Redesigning a minibinder against a Sebaldella transcription activator effector binding protein

The target sequence, which may represent one domain of the protein, was: MKAVIKELPEITIYGKKTKDVGPKTVGDLPKAWGEFFEAAKGKFNPEHMNSYGLSDNMRMTEELFDYTIGMEKESYTEIPEGFEEIKLPANKYAVYTFKGKIEGDNISKFIGDIYMKWMPEEKLECIPEYSFEYYDERWIDDSDESELDIYVPIK

The starting design, a 65-residue minibinder, was: MEKQAFLVARKIMAGAETEEEVEDLYYYLEDLVYELEDVSEEEKEEMIEFLENYTEDVIEAYFGN

The two are predicted to dock like this:
Amino acid sequence: MKAVIKELPEITIYGKKTKDVGPKTVGDLPKAWGEFFEAAKGKFNPEHMNSYGLSDNMRMTEELFDYTIGMEKESYTEIPEGFEEIKLPANKYAVYTFKGKIEGDNISKFIGDIYMKWMPEEKLECIPEYSFEYYDERWIDDSDESELDIYVPIK
Amino acid sequence: MEKQAFLVARKIMAGAETEEEVEDLYYYLEDLVYELEDVSEEEKEEMIEFLENYTEDVIEAYFGN
Repeated sequence: MKAVIKELPEITIYGKKTKDVGPKTVGDLPKAWGEFFEAAKGKFNPEHMNSYGLSDNMRMTEELFDYTIGMEKESYTEIPEGFEEIKLPANKYAVYTFKGKIEGDNISKFIGDIYMKWMPEEKLECIPEYSFEYYDERWIDDSDESELDIYVPIK
Repeated sequence: MEKQAFLVARKIMAGAETEEEVEDLYYYLEDLVYELEDVSEEEKEEMIEFLENYTEDVIEAYFGN
């Protein structure tokens, strides 16, 4: 798959952080999405529901990273208590669209293909400090027609 | 390339439900590493060692004794 290249300004996300995700907790990330929606229940702007799954604070030796689920300011009528503000710098991104239902290991293989096949084939070099999943109106729960984007910042 | 192995390893359990699915994913990733161009055999071995260790840690956490 070839990346769609996008250059974006600074992005500000308000969200619920799960700290120290690693081998013992990585399978629990779907539960974190449920907790996010529950924590922000009644505080969403229904006209702007685009959401981010941000991975950052990579600590390779400890096998740990942080995962923040959030939305931009316009997505909230009120920012929930305890949500963190995270500013992502202006960057260029390699964007890959995953199509279909997330099941088995298909998304994990897709991520493997991004970093170890498609980016190398296109000679794209990632900025390893963060990456994010981006969900918009193309996301359809439990549907083969569903789409989500993977954003990888690049040099 | 070691950082790339970690960036991929973060997603090993993203949808897998069984030890066999996690093992299948490991072998898929191993094959991708071996196919990398302009990466030394030593660096490929380091990447594979990291992926293997991470996979074993996931398997132990969710399916192990």

The site on the target included a loop and helix from Gly22 to Asp28, a segment from Met58 to Phe65, and a loop and helix from Ile102 to Pro120, with Ser55, Pro128, Ser131 and Glu133 alongside. All structures and outcomes were computed, with no affinity measurements behind them. Each round was compared with the working design, the best so far, and residues below are the binder's unless assigned to the target.

Round 1 introduced L7S, I12D and D57N, and with these present the binder's hold was predicted to loosen greatly. Leu7, in helix 1, had packed against target Met58, Tyr115 and Pro128, a greasy surface poorly suited to serine. Its loss was a plausible cause, but the variant could not be placed reliably on the target, so its contacts were unknown.

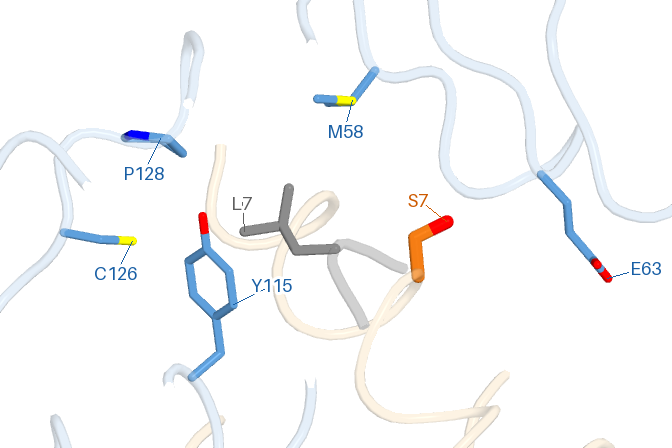
L7S near target Met58, Tyr115 and Pro128, with the old side chain gray, the new one orange and target residues blue. Dashes in these pictures mark polar contacts in a single prediction; the text counts only contacts that most of the models share.

Round 2 tested A5V and Y54H. Predicted binding was essentially unchanged. Val5 reached target Met116 more fully than alanine had, while His54, in helix 3, kept tyrosine's packing on target Pro23 and Glu63 and added a hydrogen bond to the glutamate. The extra contacts brought no net benefit, and neither substitution was kept.

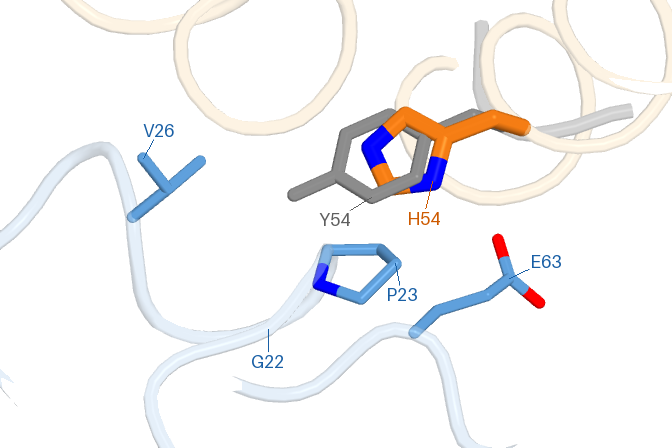
Y54H beside target Pro23 and Glu63.

Round 3 combined V8A and Y54W. In a word, the prediction was better. Ala8 gave up most of valine's packing on target Gly112, Tyr115 and Met116, whereas Trp54 extended from target Pro23 and Glu63 to Gly22. The broad indole may have covered this loop better, or the smaller Ala8 may have let helix 1 settle, since Gln4 now reached target Tyr115 and Cys126. Both substitutions entered the working design.

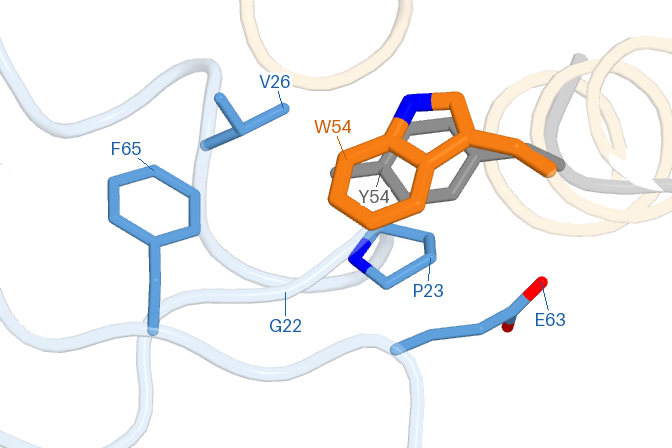
Y54W beside target Gly22, Pro23 and Glu63.

In round 4 the binder was altered by Q4M and Y62W, which loosened its modelled grip. Met4 lost contact with target Cys126. Near the end of helix 3, Tyr62 had hydrogen-bonded to the backbone of target Lys24 and Gly27; tryptophan bonded to that of Pro23 instead and packed more widely. Greater coverage did not rescue the pair, which was discarded.

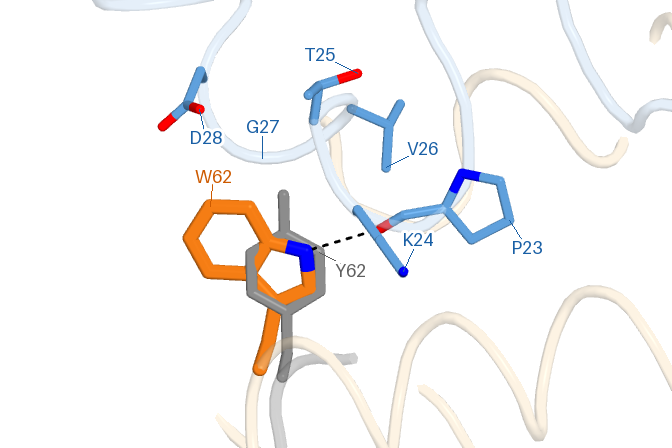
Y62W along target residues Pro23 to Asp28.

Round 5 introduced L29A and D57S, with which the hold was expected to weaken. Ser57 still touched target Pro23 and removed a negative charge near target Glu63, seemingly a useful change. However, Ala29 lost leucine's light contact with target Gly112, and Val33 slipped off target Met116. The smaller side chain may have left helix 2 less well supported.

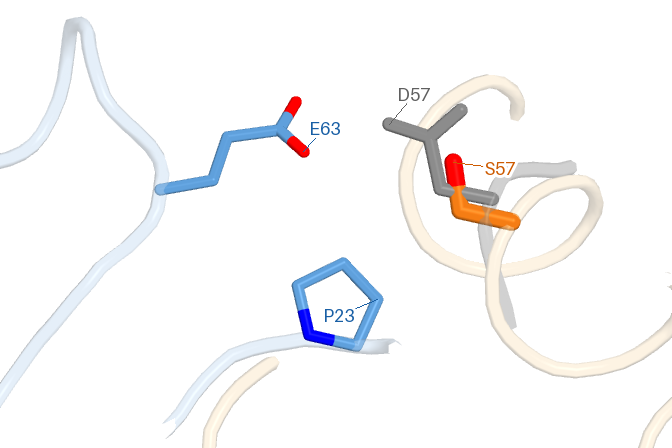
D57S near target Pro23 and Glu63.

Round 6 tested K11Y, M13G and A14V. Binding, as computed, improved. Lys11 had formed a salt bridge with target Glu133 and packed on Ile111. Tyrosine hydrogen-bonded to that glutamate and to target Ser55, while extending the packing to target Phe65 and Ser108. A ring with a polar tip appeared to suit this mixed surface. In the following loop, Val14 took over Met13's contact with target Val26. The substitutions were carried forward together, their individual contributions unresolved.

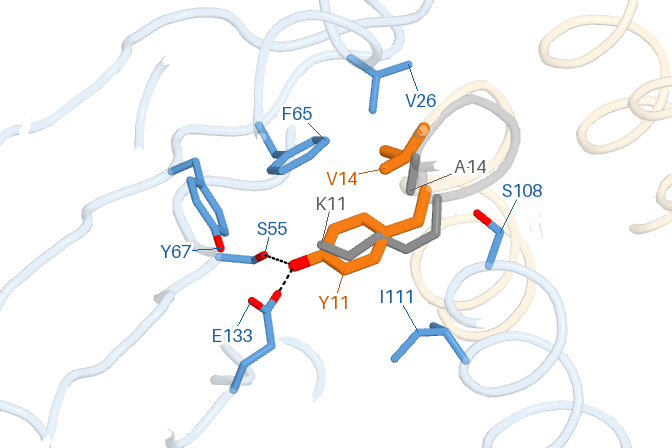
K11Y and A14V among target Val26, Ser55, Phe65, Ile111 and Glu133.

Round 7 paired E2K with L25A, and the predicted verdict was better. Lys2 touched target Met60 as glutamate had. Ala25, in helix 2, gave up leucine's packing on target Ser108 and Lys109, while Arg10 regained a hydrogen bond to target Ser131, lost in round 6. Less bulk may have eased the fit, although the contacts offered no clear explanation. Both joined the working design.

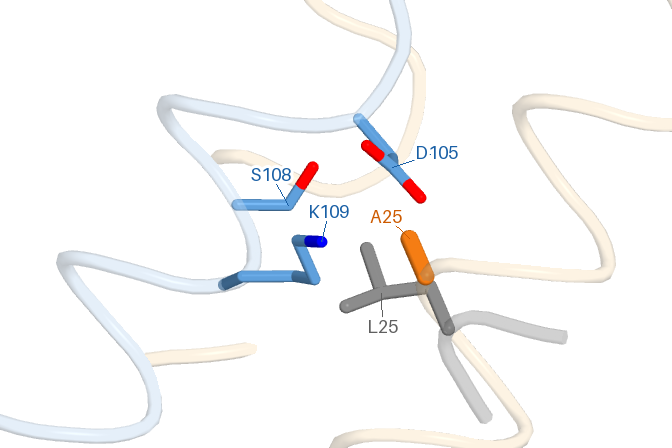
L25A opposite target Asp105, Ser108 and Lys109.

In round 8 the binder received R10F, Y11Q and Y28Q, and its predicted grip loosened sharply. Phe10 kept arginine's packing on target Met58 and Phe65 but could not hydrogen-bond to Ser55 or Ser131. Gln11 lost target Glu133 and Ile107, and Gln28 lost tyrosine's packing and hydrogen bond with target Asp113. Removing these polar links together probably explained the decline.

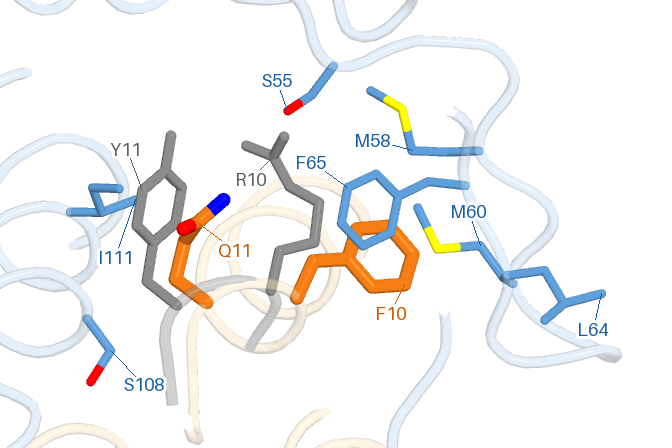
R10F and Y11Q near target Ser55, Met58, Phe65 and Ile111.

Round 9 introduced R10V and Y62R, with which the hold was predicted to stay about the same. Val10 retained only target Phe65, and Arg62 made no lasting contact where tyrosine had engaged target Lys24, Thr25, Gly27 and Asp28. A new salt bridge from Lys3 to target Glu129 may have compensated, or the lost contacts may have contributed little. The working design stood.

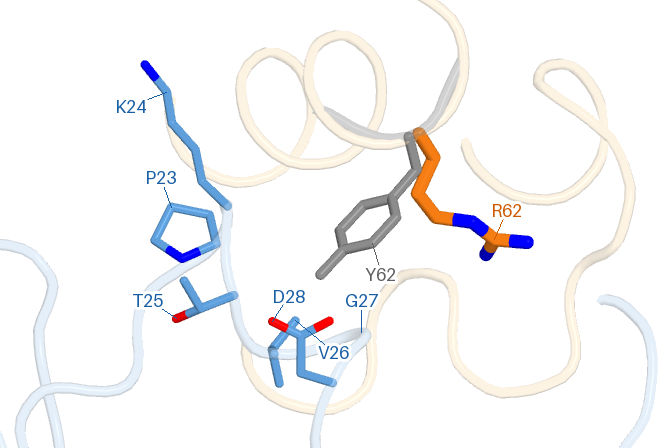
Y62R near target Lys24, Thr25, Gly27 and Asp28.

Round 10 tested F6R and V33F. Computed binding was reduced. Phe6 had lain across target Met58, Arg59, Met60 and Glu63, whereas arginine reached only Met60, with a hydrogen bond to its backbone. Phe33 touched target Met116 as valine had. Trading a ring for a charged chain on a methionine-rich surface was the likelier cost.

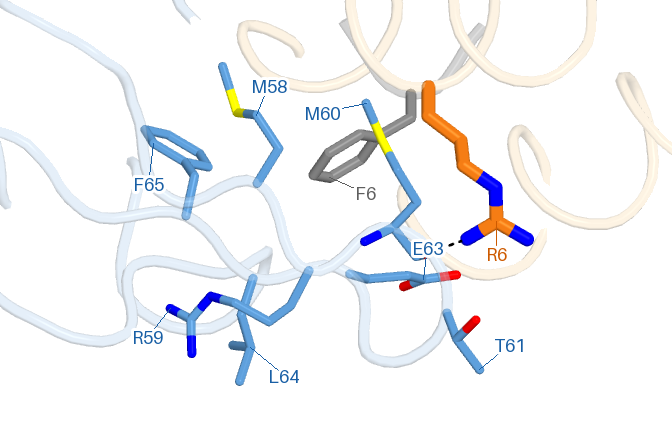
F6R beside target Met58, Arg59, Met60 and Glu63.

Round 11 combined L32K and D57K, a pair best described as neutral in the prediction. Lys57 turned a like-charge encounter with target Glu63 into a salt bridge. Lys32, however, lost leucine's packing on target Gly112 and Lys117 and placed a positive charge beside that lysine. The effects may have cancelled, and neither substitution was retained.

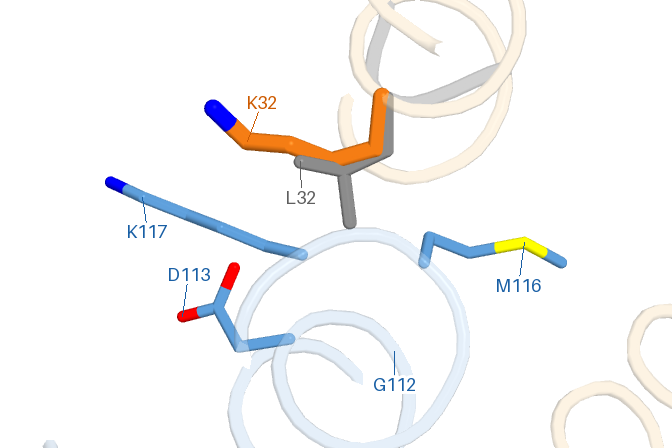
L32K near target Gly112, Met116 and Lys117.

In round 12 the binder was altered by K2Y and D24R, leaving its modelled grip much as it was. Tyr2 still touched target Met60. Arg24 formed a salt bridge with target Asp105, where aspartate had presented a like charge, but Ala16 lost its backbone hydrogen bond to target Gly104. Correcting the charge gave no net gain, and the pair was set aside.

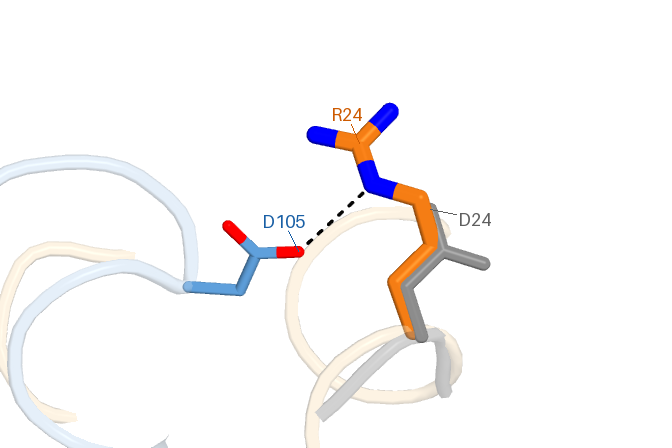
D24R facing target Asp105.

Round 13 introduced L36Y, F50L and V58I, with which the hold was expected to slacken. Tyr36 added a hydrogen bond to the backbone of target Met116, and Ile58 kept target Pro23. Leu50 retained target Met60 but lost phenylalanine's contact with Glu63, and Met47 left target Met116. Thinner packing by helix 3 may have outweighed the new bond.

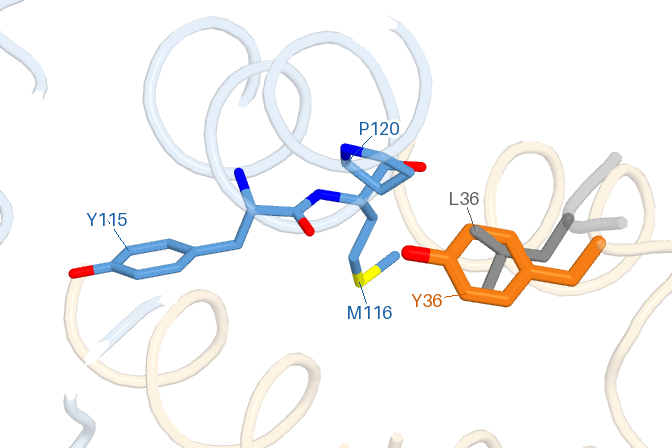
L36Y near target Tyr115, Met116 and Pro120.

Round 14 tested L7I and W54F. Predicted binding declined. Ile7 kept target Tyr115 and Pro128 but lost Met58, perhaps because isoleucine branches nearer the backbone. Phe54 kept target Pro23 and Glu63 but no longer reached Gly22. Both substitutions preserved hydrophobic character, so shape and reach appeared to matter.

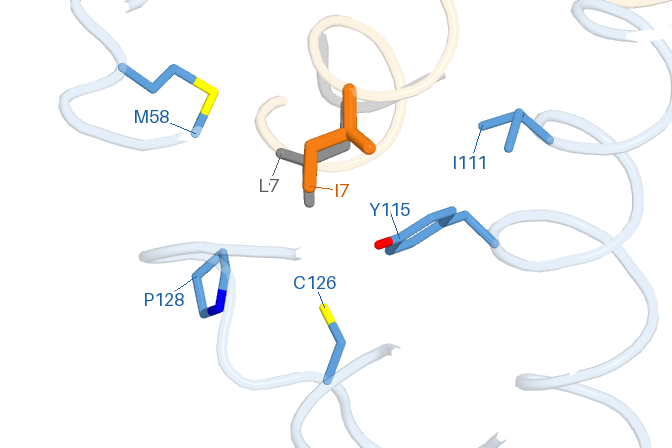
L7I among target Met58, Tyr115 and Pro128.

Round 15 paired I12V with Y62K, and the computed result was, in a word, neutral. Position 12, in the loop, only grazed the target with either side chain. Lys62 gave up tyrosine's contacts with the target's Lys24 to Asp28 stretch, suggesting again that they were dispensable. The working design was unchanged.

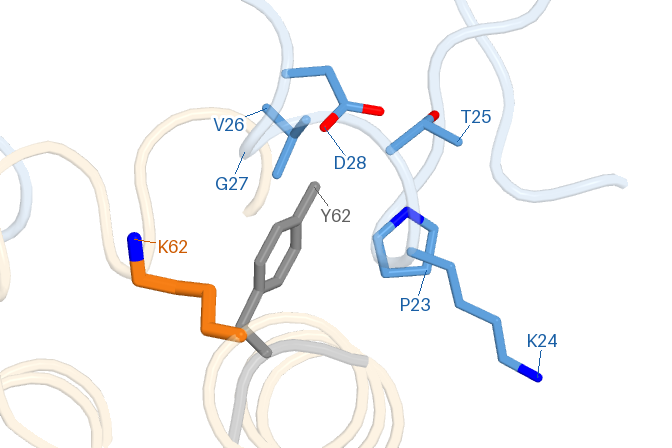
Y62K near target Lys24, Gly27 and Asp28.

In round 16 the binder received A5T and R10Y, which weakened its predicted grip. Thr5, like alanine, only brushed target Met116. Tyr10 kept target Phe65 and the hydrogen bond to Ser55 but lost Ser131 and Met58. Since valine had been tolerated here with fewer contacts, a poorly fitting ring was a more consistent explanation than lost bonds alone, and might also have contributed in round 8.

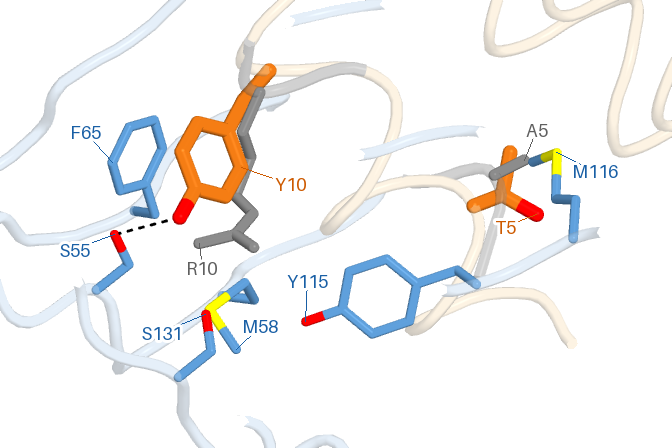
R10Y and A5T with target Ser55, Phe65, Met116 and Ser131.

Round 17 introduced K3R, A5R and A8F, and the hold was predicted to become far weaker. Arg3 gained a salt bridge with target Glu129, and Arg5 reached target Met60. Phe8 packed on target Tyr115 and Met116, where alanine had sat lightly. Its bulk may have displaced helix 1, for Gln4 lost target Tyr115 and Arg10 lost target Met58 and Ser131.

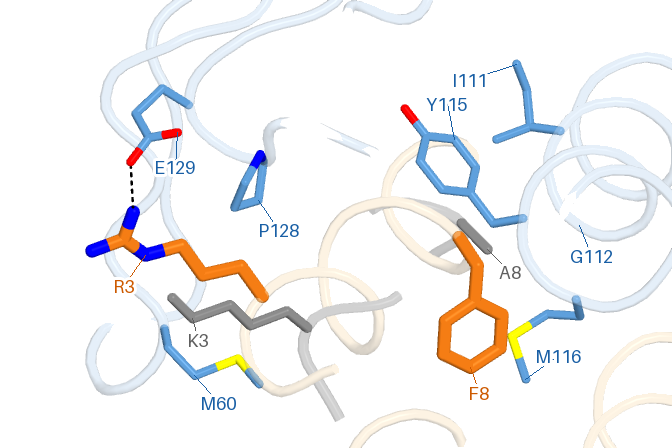
A8F and K3R with target Tyr115, Met116, Pro128 and Glu129.

Round 18 tested F6Y, I12F and A16L. Modelled binding fell steeply. Tyr6 added hydrogen bonds to the backbone of target Arg59 and Leu64, while Phe12 remained marginal. Leu16 packed on target Gly104 and Asp105 but lost the backbone bond to Gly104, and Tyr11 left target Ile107 and Ser108. The enlarged loop may have been strained, although round 12 had lost that bond without a net penalty.

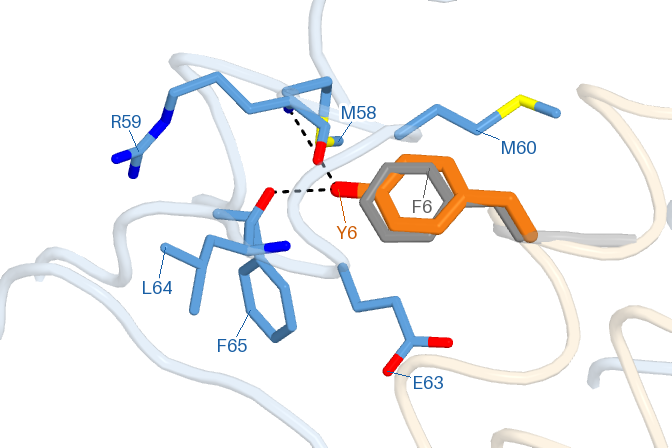
F6Y beside target Met58, Arg59, Met60 and Leu64.

Round 19 combined L29T and Y62K, and the prediction was neutral. Thr29 touched target Met116 in place of leucine's contact with Gly112, and Lys62 again formed no persistent contact. Both positions seemed to allow some variation, but neither substitution was kept.

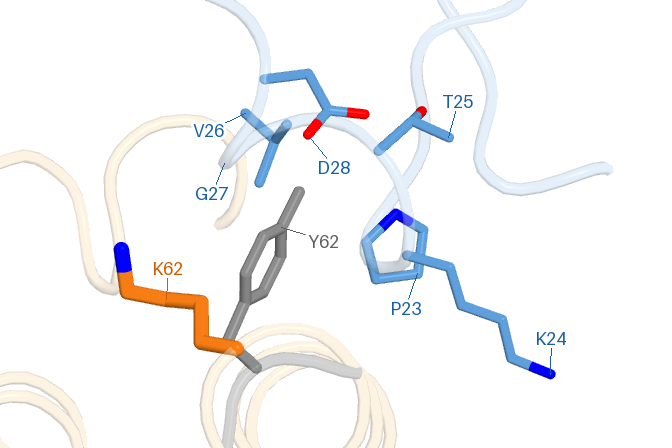
Y62K near target residues Pro23 to Asp28.

The best design was therefore that of round 7, carrying E2K, V8A, K11Y, M13G, A14V, L25A and Y54W. It was predicted to bind far better than the start, through a confidently modelled interface.

Its sequence was: MKKQAFLAARYIGVGAETEEEVEDAYYYLEDLVYELEDVSEEEKEEMIEFLENWTEDVIEAYFGN

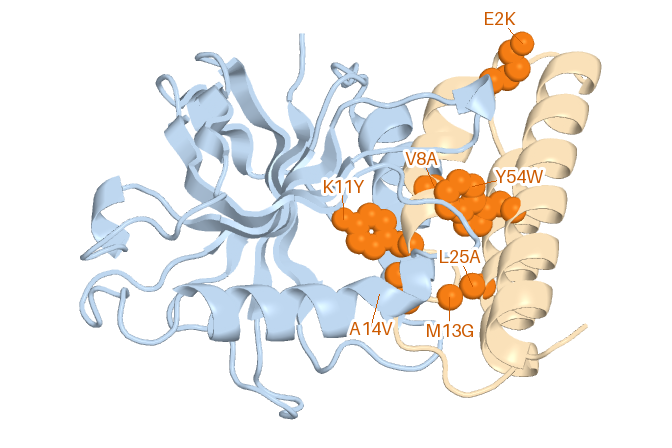
The final complex, with the target pale blue, the binder pale orange and side chains that differ from the start as orange spheres.

With the caution that substitutions were always tested in groups, the predictions favored an interface centered on helix 1. Phe6 and Leu7 supplied hydrophobic cover for target Met58, Met60, Tyr115 and Pro128, and Tyr11 offered a ring to target Ile111 and a hydroxyl to Glu133. In helix 2, Tyr28 bonded to target Asp113, while Leu32 and Val33 covered target Met116. In helix 3, large aromatics suited position 50, against target Met60 and Glu63, and position 54, against target Gly22 and Pro23. Small side chains were favored at 8 and 25, and arginine or valine at 10.

The predictions argued against bulk at 8 or in the loop at 12 and 16, rings at 10, and polar replacements for Phe6 or Leu7. New salt bridges at 24 and 57 brought no net gain, and Tyr62 could give way to lysine or arginine. Well-fitted packing appeared to matter more to this target than simply adding contacts.